Supplementary Note: Successive Replacements in a Two-Helix Minibinder Against a HEAT Repeat Protein

The target is a HEAT repeat domain-containing protein from Pseudomonadota, possibly shown as a single domain. HEAT repeats are pairs of helices that stack into an extended scaffold.

Target sequence: MYNKFDTCISDFSHESEPGDYWYDCAILESTKILKQFDNNDWDLLLKQLNSKPVFWQKRLVECLDDLHNPYELEIILDLINTDDDDLFITCVDSLRFLNLSSLDNLKKDWLLSKIETLLGKASPPVKRILEGLIVKIN

The binder is a 69-residue minibinder whose two helices both contact the target.

Starting design: QPVMSRQLQKAIYRYAEKAAAQIEAIEAEIEKSGDPEEKRRLMQQIEGVLEDFEKRKEVVKKIHERLLQ

Computed backbone of the complex, before any changes:
Amino acid sequence: MYNKFDTCISDFSHESEPGDYWYDCAILESTKILKQFDNNDWDLLLKQLNSKPVFWQKRLVECLDDLHNPYELEIILDLINTDDDDLFITCVDSLRFLNLSSLDNLKKDWLLSKIETLLGKASPPVKRILEGLIVKIN
Amino acid sequence: QPVMSRQLQKAIYRYAEKAAAQIEAIEAEIEKSGDPEEKRRLMQQIEGVLEDFEKRKEVVKKIHERLLQ
């Protein structure tokens, strides 16, 4: 299943804005493939995750849909360390729907500090996402 | 009333962000303009962006409903 998923999202990983077809259609197909992953598929994804382009990583995070497994949170917490503000915001968007009880105070403080640097220039939709995580952490 | 799926929320959020970026660019043009007629035309463009965003939300909702059946 990993190769099928990689093929599907790679077509949408050439730029930050993948176009309307991704959000209308392809994200649903890609999410269905991801939900069929076995442990070998997840292990392969994790091995290759940090070698993938930032836009591929963003498509992956957009496909994460409360999988009820440890891989979703692990991937998001790995990728959120990025210097790419768009990927960071994408990670925050997903993270605010997850159980954060395992998150230590050092990581919470780091997240709050980074969010503060972005709030001043955030558009209203982005500001809503960033503030959503602030509320959940506090 | 069913909770909106996370993929639908992400699509609507992304379209909202596109609309916000377009409006920000138009607002910058309004601020630079000294012509009241140009300002009025630019404000009409903002209304058009908002109307297009509302239509796009309805389209994506229908597409997701069909694909998730």

The site combined acidic residues (Glu17, Asp20, Asp24, Glu62, Asp65, Asp93) with greasy ones (Ile27, Leu28, Phe97, Pro125, Val126, Ile129), and Tyr23 lay among them. Nothing here was measured: the structures are models, and every effect on binding is a computed judgement, drawn from how a structure prediction model rated the interface.

1. The first candidate carried the replacement Arg14 to Tyr on helix 1. Arg14 formed salt bridges with target Glu17 and Asp86, hydrogen-bonded to and packed on Tyr23, and sat near the like-charged Lys58. The replacement was predicted to strengthen binding by a large margin, and the candidate became the current lead. Tyr14 packed on Gly19, Asp20 and Tyr23 and hydrogen-bonded to both the side chain and the backbone of Asp20. An aromatic ring with a hydroxyl group can pack and hydrogen-bond at once, which probably outweighed the lost charge pairs.

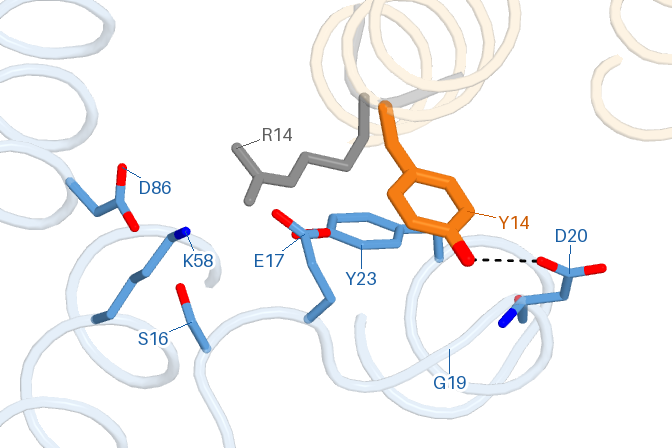
Arg14 to Tyr, with the old side chain in gray, the new one in orange and target residues, including Glu17, Asp20, Tyr23 and Asp86, in blue. Here and below, any dashes link polar atoms that lie close in one sampled model; the text follows the consensus of the predictions, so the two can differ.

2. Gln7 to Pro was tried next, near the start of helix 1, where Gln7 packed on target Ile27 and Leu28. Computed binding was essentially unchanged, and the current lead was kept. Pro7 still packed on Leu28 but no longer on Ile27. Contact with a greasy residue such as Leu28 does not need a polar side chain, which may be why the exchange cost so little.

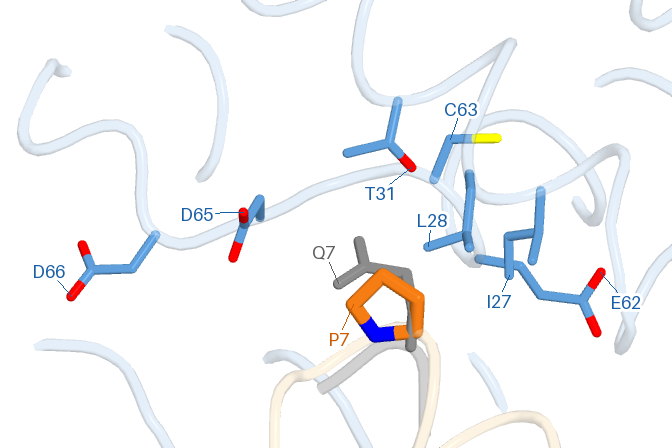
Gln7 to Pro, with target residues including Ile27, Leu28 and Asp65.

3. The next candidate changed Tyr15 to Trp. On helix 1, Tyr15 packed on target Asp20 and hydrogen-bonded to Asp24. The replacement was predicted to be severely damaging, so the lead stood. Trp15 kept both contacts, and the only listed loss was the packing of the binder's Val60 on Asp24. Those contacts do not account for so large a drop; the greater bulk of tryptophan may have fitted poorly.

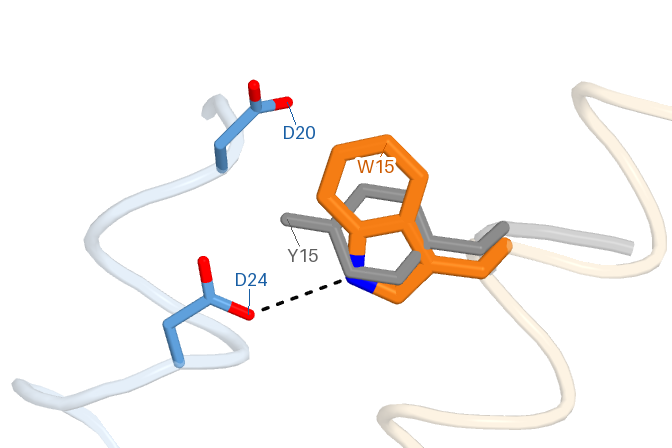
Tyr15 to Trp beside target residues Asp20 and Asp24.

4. Four replacements came together: Arg6 to Asn, Gln9 to Trp, Tyr15 to Asn and His64 to Asn. Arg6 packed on target Asp65 and Phe97, formed a salt bridge with Asp65, and hydrogen-bonded to Ser94 and the backbone of Asp93, though Arg96 was close by. Gln9 only grazed Phe97. Tyr15 held Asp20 and Asp24, while His64, on helix 2, hydrogen-bonded to the backbone of Tyr23 and Asp24 and packed on Asp24 and Leu28. The candidate was expected to be a far weaker binder and was set aside. The model gave no trustworthy placement, so no new contacts can be described. Losing the positive charge at position 6 may have contributed, but the four effects cannot be separated.

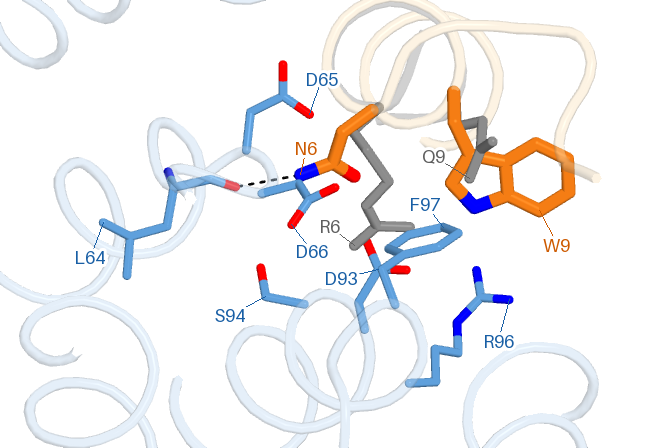
Arg6 to Asn and Gln9 to Trp, with target residues including Asp65, Asp93, Ser94 and Phe97.

5. Ala16 to Phe enlarged a helix 1 side chain that packed on target Pro125. It was predicted to be tolerated, with no real change, and the current lead remained. Phe16 still packed on Pro125. Elsewhere, Lys10 exchanged its hydrogen bond with Ser94 for packing on Tyr23, and Tyr13 lost Ile129. Both alanine and phenylalanine are nonpolar, which suits contact with a proline.

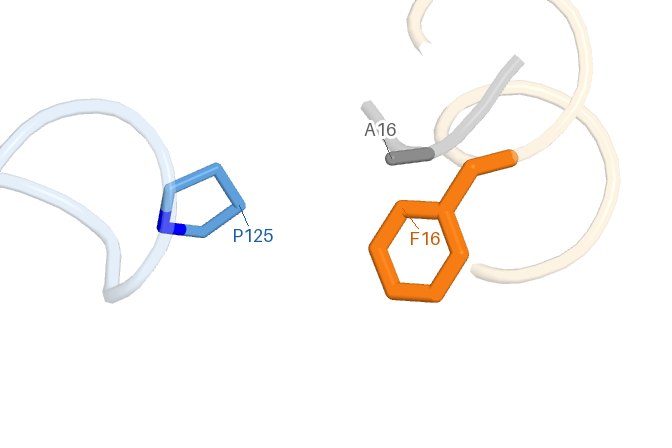
Ala16 to Phe against target residue Pro125.

6. This candidate combined Arg6 to Ala, Tyr14 to Met, Glu17 to Asp and Lys18 to Ile, all on helix 1. Arg6 and Tyr14 had the contacts already described. The binder's Glu17 hydrogen-bonded to target Ser123 and packed on Pro125, and Lys18 formed a salt bridge with Asp20. The predicted effect was strongly negative, and the lead did not change. Again the model settled on no dependable arrangement. Two positive charges facing acidic residues were removed, a plausible but unisolated cause.

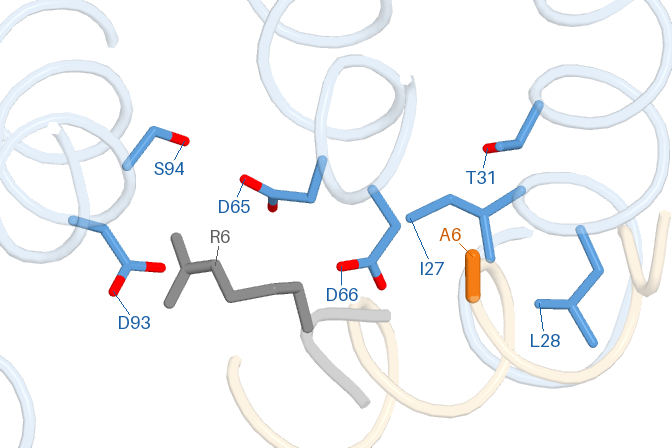
Arg6 to Ala, laid onto the earlier design's pose, with target residues including Asp65, Asp93 and Ser94.

7. Three neighboring replacements followed: Arg6 to Gln, Gln7 to Pro and Gln9 to Arg. Arg6 still had its salt bridge with target Asp65, Gln7 packed on Ile27 and Leu28, and Gln9 just reached Phe97. Computed binding went up clearly, and this candidate became the current lead. Gln6 packed on Asp65 and hydrogen-bonded to it through its own backbone; Pro7 packed on Ile27, Leu28 and Asp65; Arg9 packed on Phe97 despite the like charge of Arg96. Broader packing by Pro7 may have helped, although no single replacement can be credited.

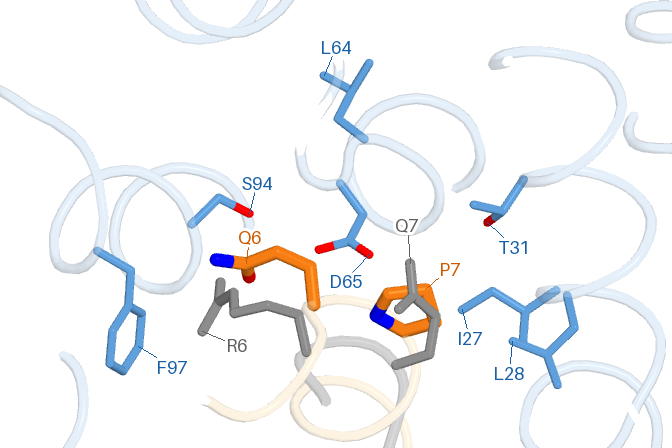
Arg6 to Gln and Gln7 to Pro, with target residues including Ile27, Leu28, Asp65 and Phe97.

8. The next set was Gln1 to Ser, Ser5 to Thr, Tyr13 to Leu and Glu38 to Asn. Residues 1 and 38 had no steady contact with the target, and Ser5 only brushed Asp65. Tyr13, on helix 1, packed on Pro125, Val126 and Ile129. The candidate was expected to be a stronger binder, by a clear margin, and took over as the current lead. Leu13 packed on Pro125 and Ile129, while the binder's Glu17 gained packing on Val126 but came close to the target's own Glu17. Leucine suits this greasy patch, but its share of the gain is unknown.

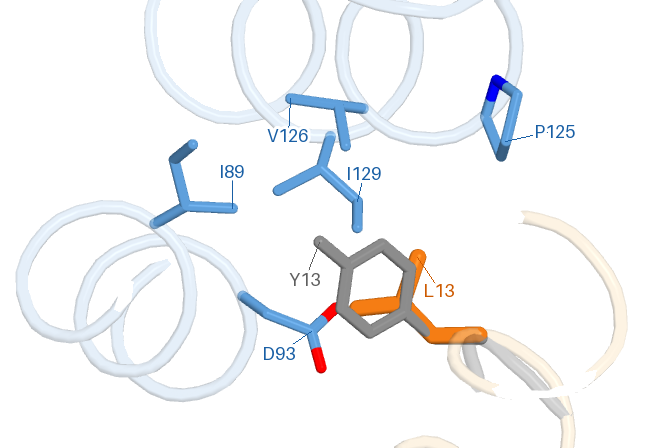
Tyr13 to Leu, with target residues including Pro125, Val126 and Ile129.

9. His64 to Met was tested alone on helix 2. His64 hydrogen-bonded to the backbone of target Tyr23 and packed on Asp24 and Leu28. The replacement was predicted to weaken binding greatly, so the lead held. Met64 packed on Leu28 only. Arg9 gained a salt bridge with Asp93, which evidently did not compensate. The methionine side chain is nonpolar and could not replace histidine's hydrogen bond, the likeliest reason for the drop.

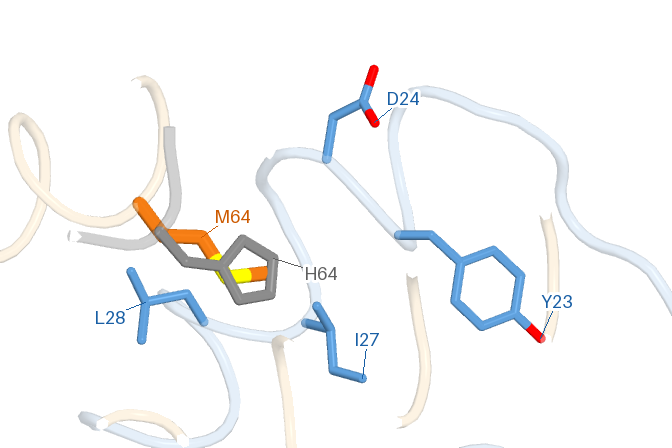
His64 to Met, with target residues Tyr23, Asp24, Ile27 and Leu28.

10. Gln6 to Asn, Arg9 to Ser and Ala20 to Pro were combined on helix 1. Gln6 contacted target Asp65, Arg9 packed on Phe97 near Arg96, and Ala20 packed on Pro125. Computed binding fell sharply, and the candidate was not carried forward. Asn6 actually gained hydrogen bonds, to Ser94 and to the backbone of Val61, Glu62 and Leu64, and Ser9 gained them to Asp93 and Arg96. Pro20 lost its contact. Proline within a helix often disturbs it, which could explain the result, though the replacement was not tested alone.

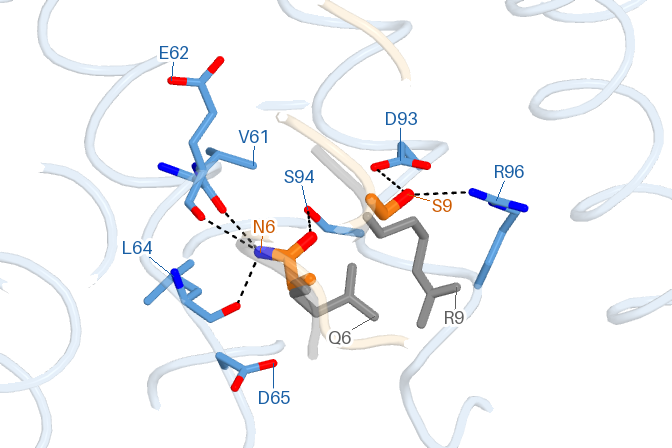
Gln6 to Asn and Arg9 to Ser, with target residues including Glu62, Asp65, Asp93 and Arg96.

11. This candidate joined Gln6 to Arg, Ala16 to Val, Ile63 to Gln and Leu68 to Ile. Gln6 contacted target Asp65 and Ala16 packed on Pro125; on helix 2, Ile63 packed on Asp24 and Leu68 on Leu28. The combination was predicted to be highly damaging, and the lead was retained. Arg6 formed salt bridges with Asp65, Asp66 and Glu72, and Val16 kept Pro125, but Gln63 and Ile68 made only marginal contact. Weaker packing along helix 2 may have outweighed the new charge pairs.

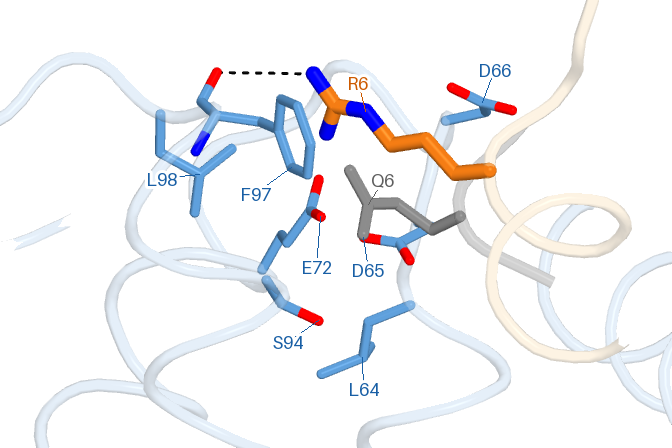
Gln6 to Arg, with target residues including Asp65, Asp66, Glu72 and Phe97.

12. Leu67 to Tyr was a single replacement on helix 2. Leu67 packed on target Cys25 and Leu28, and its backbone hydrogen-bonded to Lys32. The predicted effect was close to nil, and the current lead stayed in place. Tyr67 packed on Leu28 and hydrogen-bonded to Glu29, while Pro7 and Leu68 lost their packing on Leu28. The new polar contact may roughly have balanced the lost greasy ones.

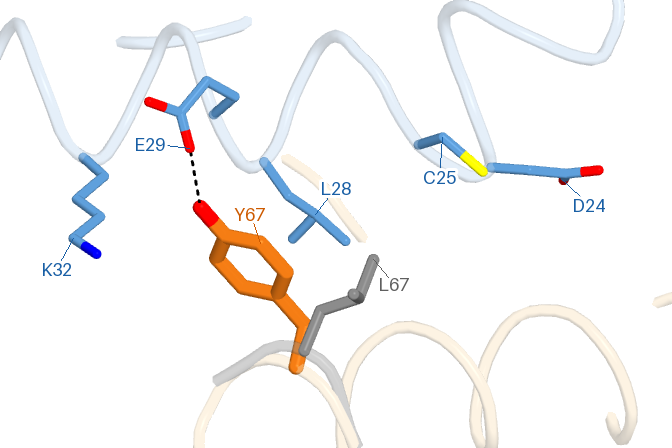
Leu67 to Tyr, with target residues including Cys25, Leu28, Glu29 and Lys32.

13. His64 was replaced again, this time by Val, with the same contacts at stake: the backbone of target Tyr23, Asp24 and Leu28. Binding was predicted to be much weaker, leaving the lead unchanged. Val64 kept only Leu28, and Val60, Leu67 and Leu68 each lost a packing contact. Like methionine, valine has no side-chain group able to form the missing hydrogen bond.

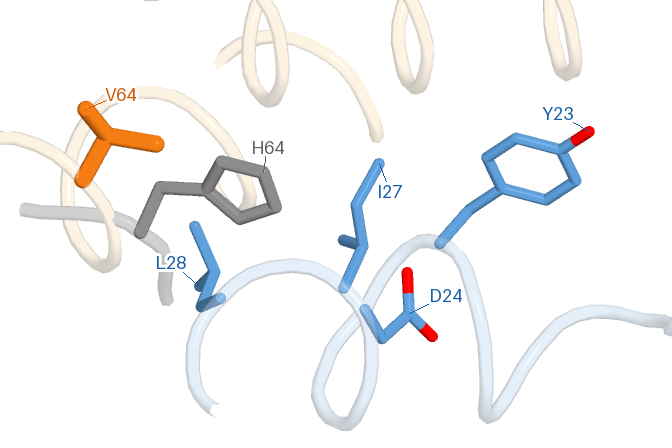
His64 to Val, with target residues Tyr23, Asp24, Ile27 and Leu28.

14. Ala11 to Trp, Tyr14 to His and Ile63 to Ala were made together. Ala11 packed on target Tyr23, Tyr14 packed on Glu17, Gly19, Asp20 and Tyr23 while hydrogen-bonding to Asp20, and Ile63 packed on Asp24. The candidate was expected to be a far weaker binder and was dropped. Trp11 kept Tyr23 and added a hydrogen bond to Asp24, His14 retained only Asp20 and Tyr23, and Ala63 made no steady contact. The smaller side chains at positions 14 and 63 covered less of the target, a possible cause among three joined changes.

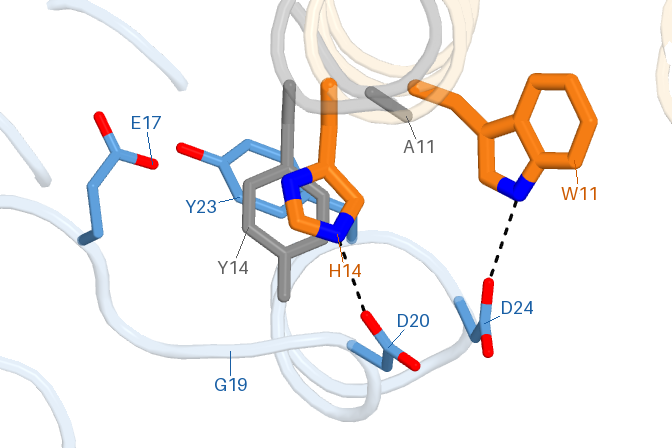
Tyr14 to His and Ala11 to Trp, with target residues Glu17, Gly19, Asp20, Tyr23 and Asp24.

15. Four replacements spanned both helices: Pro7 to Ile, Ala11 to Phe, Val60 to Arg and His64 to Trp. Pro7 packed on target Ile27, Leu28 and Asp65, Ala11 on Tyr23 and Val60 on Asp24, while His64 made its usual contacts. The predicted effect was strongly negative, and the lead survived. Arg60 gained hydrogen bonds to the backbone of Tyr23 and Asp24, but Ile7 and Trp64 packed only on Leu28, and Phe11 made slight contact. Added bulk at positions 11 and 64 may have been hard to accommodate, though nothing isolates it.

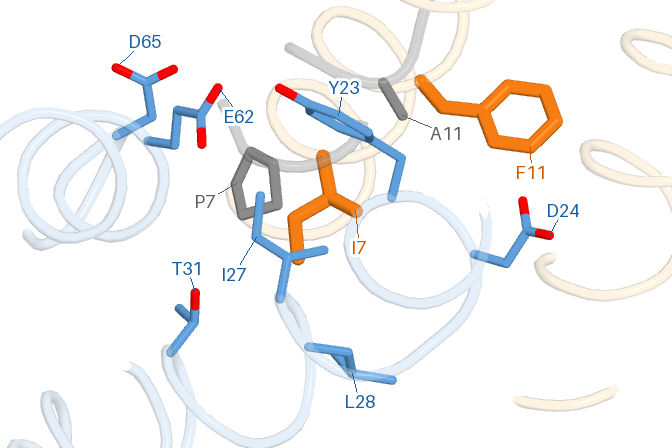
Pro7 to Ile and Ala11 to Phe, with target residues including Tyr23, Ile27, Leu28 and Asp65.

16. Arg9 to Gln was examined alone on helix 1, where Arg9 packed on target Phe97 near Arg96. Computed binding barely moved, and the current lead was kept. Gln9 still packed on Phe97, and Gln6 gained packing on Leu64. Removing a like charge near Arg96 brought no evident benefit, perhaps because the packing on Phe97 was what mattered.

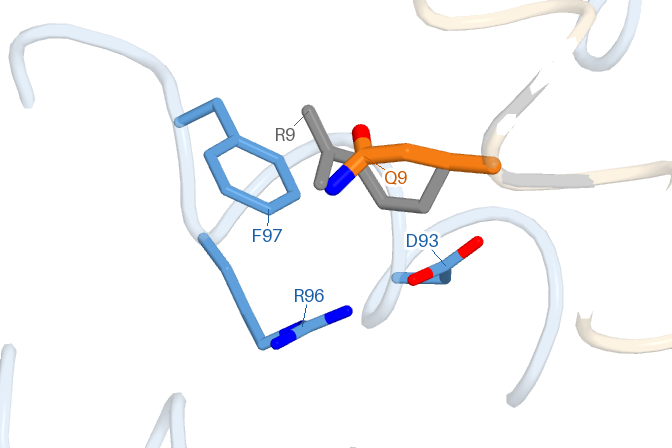
Arg9 to Gln, with target residues Asp93, Arg96 and Phe97.

The best design overall was the candidate of paragraph 8, predicted to bind far better than the starting design.

Final design: SPVMTQPLRKAILYYAEKAAAQIEAIEAEIEKSGDPENKRRLMQQIEGVLEDFEKRKEVVKKIHERLLQ

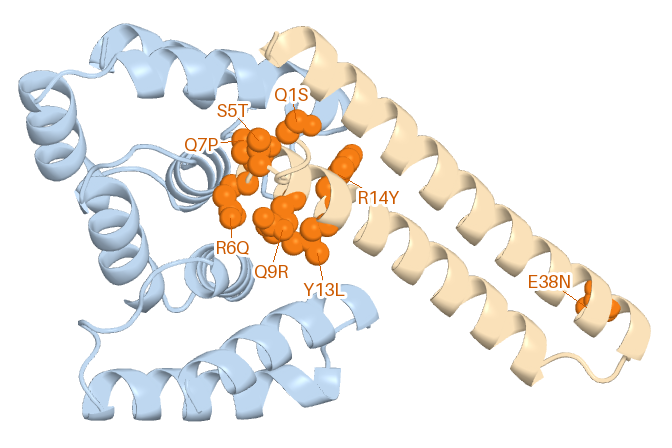
The whole final complex, with the target in pale blue, the binder in pale orange and the side chains that differ from the start as orange spheres.

What this target wants from a binder, as far as the predictions favor anything, was clearest at three positions. Position 14 favored tyrosine, which packed around Tyr23 and hydrogen-bonded to Asp20; arginine was much poorer, and methionine and histidine appeared only in failing combinations. Position 64 favored histidine, which pairs a hydrogen bond to the Tyr23 backbone with packing on Leu28; methionine and valine alone were each costly. Position 15 favored tyrosine over the larger tryptophan.

Other positions were more permissive. Position 16 accepted alanine or phenylalanine against Pro125, position 67 leucine or tyrosine near Leu28, and position 9 arginine or glutamine on Phe97. Proline at position 7 was neutral alone and present in the best design. Leucine at 13 and glutamine at 6 arrived within improving sets, so their own value remains uncertain. Lys10 and Lys18 faced acidic residues, which suits their charge, but Lys10 was never replaced and Lys18 only within a group.

The predictions advise against giving up the hydrogen bond at 64 for purely greasy contact, or enlarging position 15. More tentatively, they caution against proline at 20, bulky aromatics at 11, and polar or very small side chains at 63, all seen only in combinations. New salt bridges or hydrogen bonds did not guarantee a better prediction when other contacts were lost.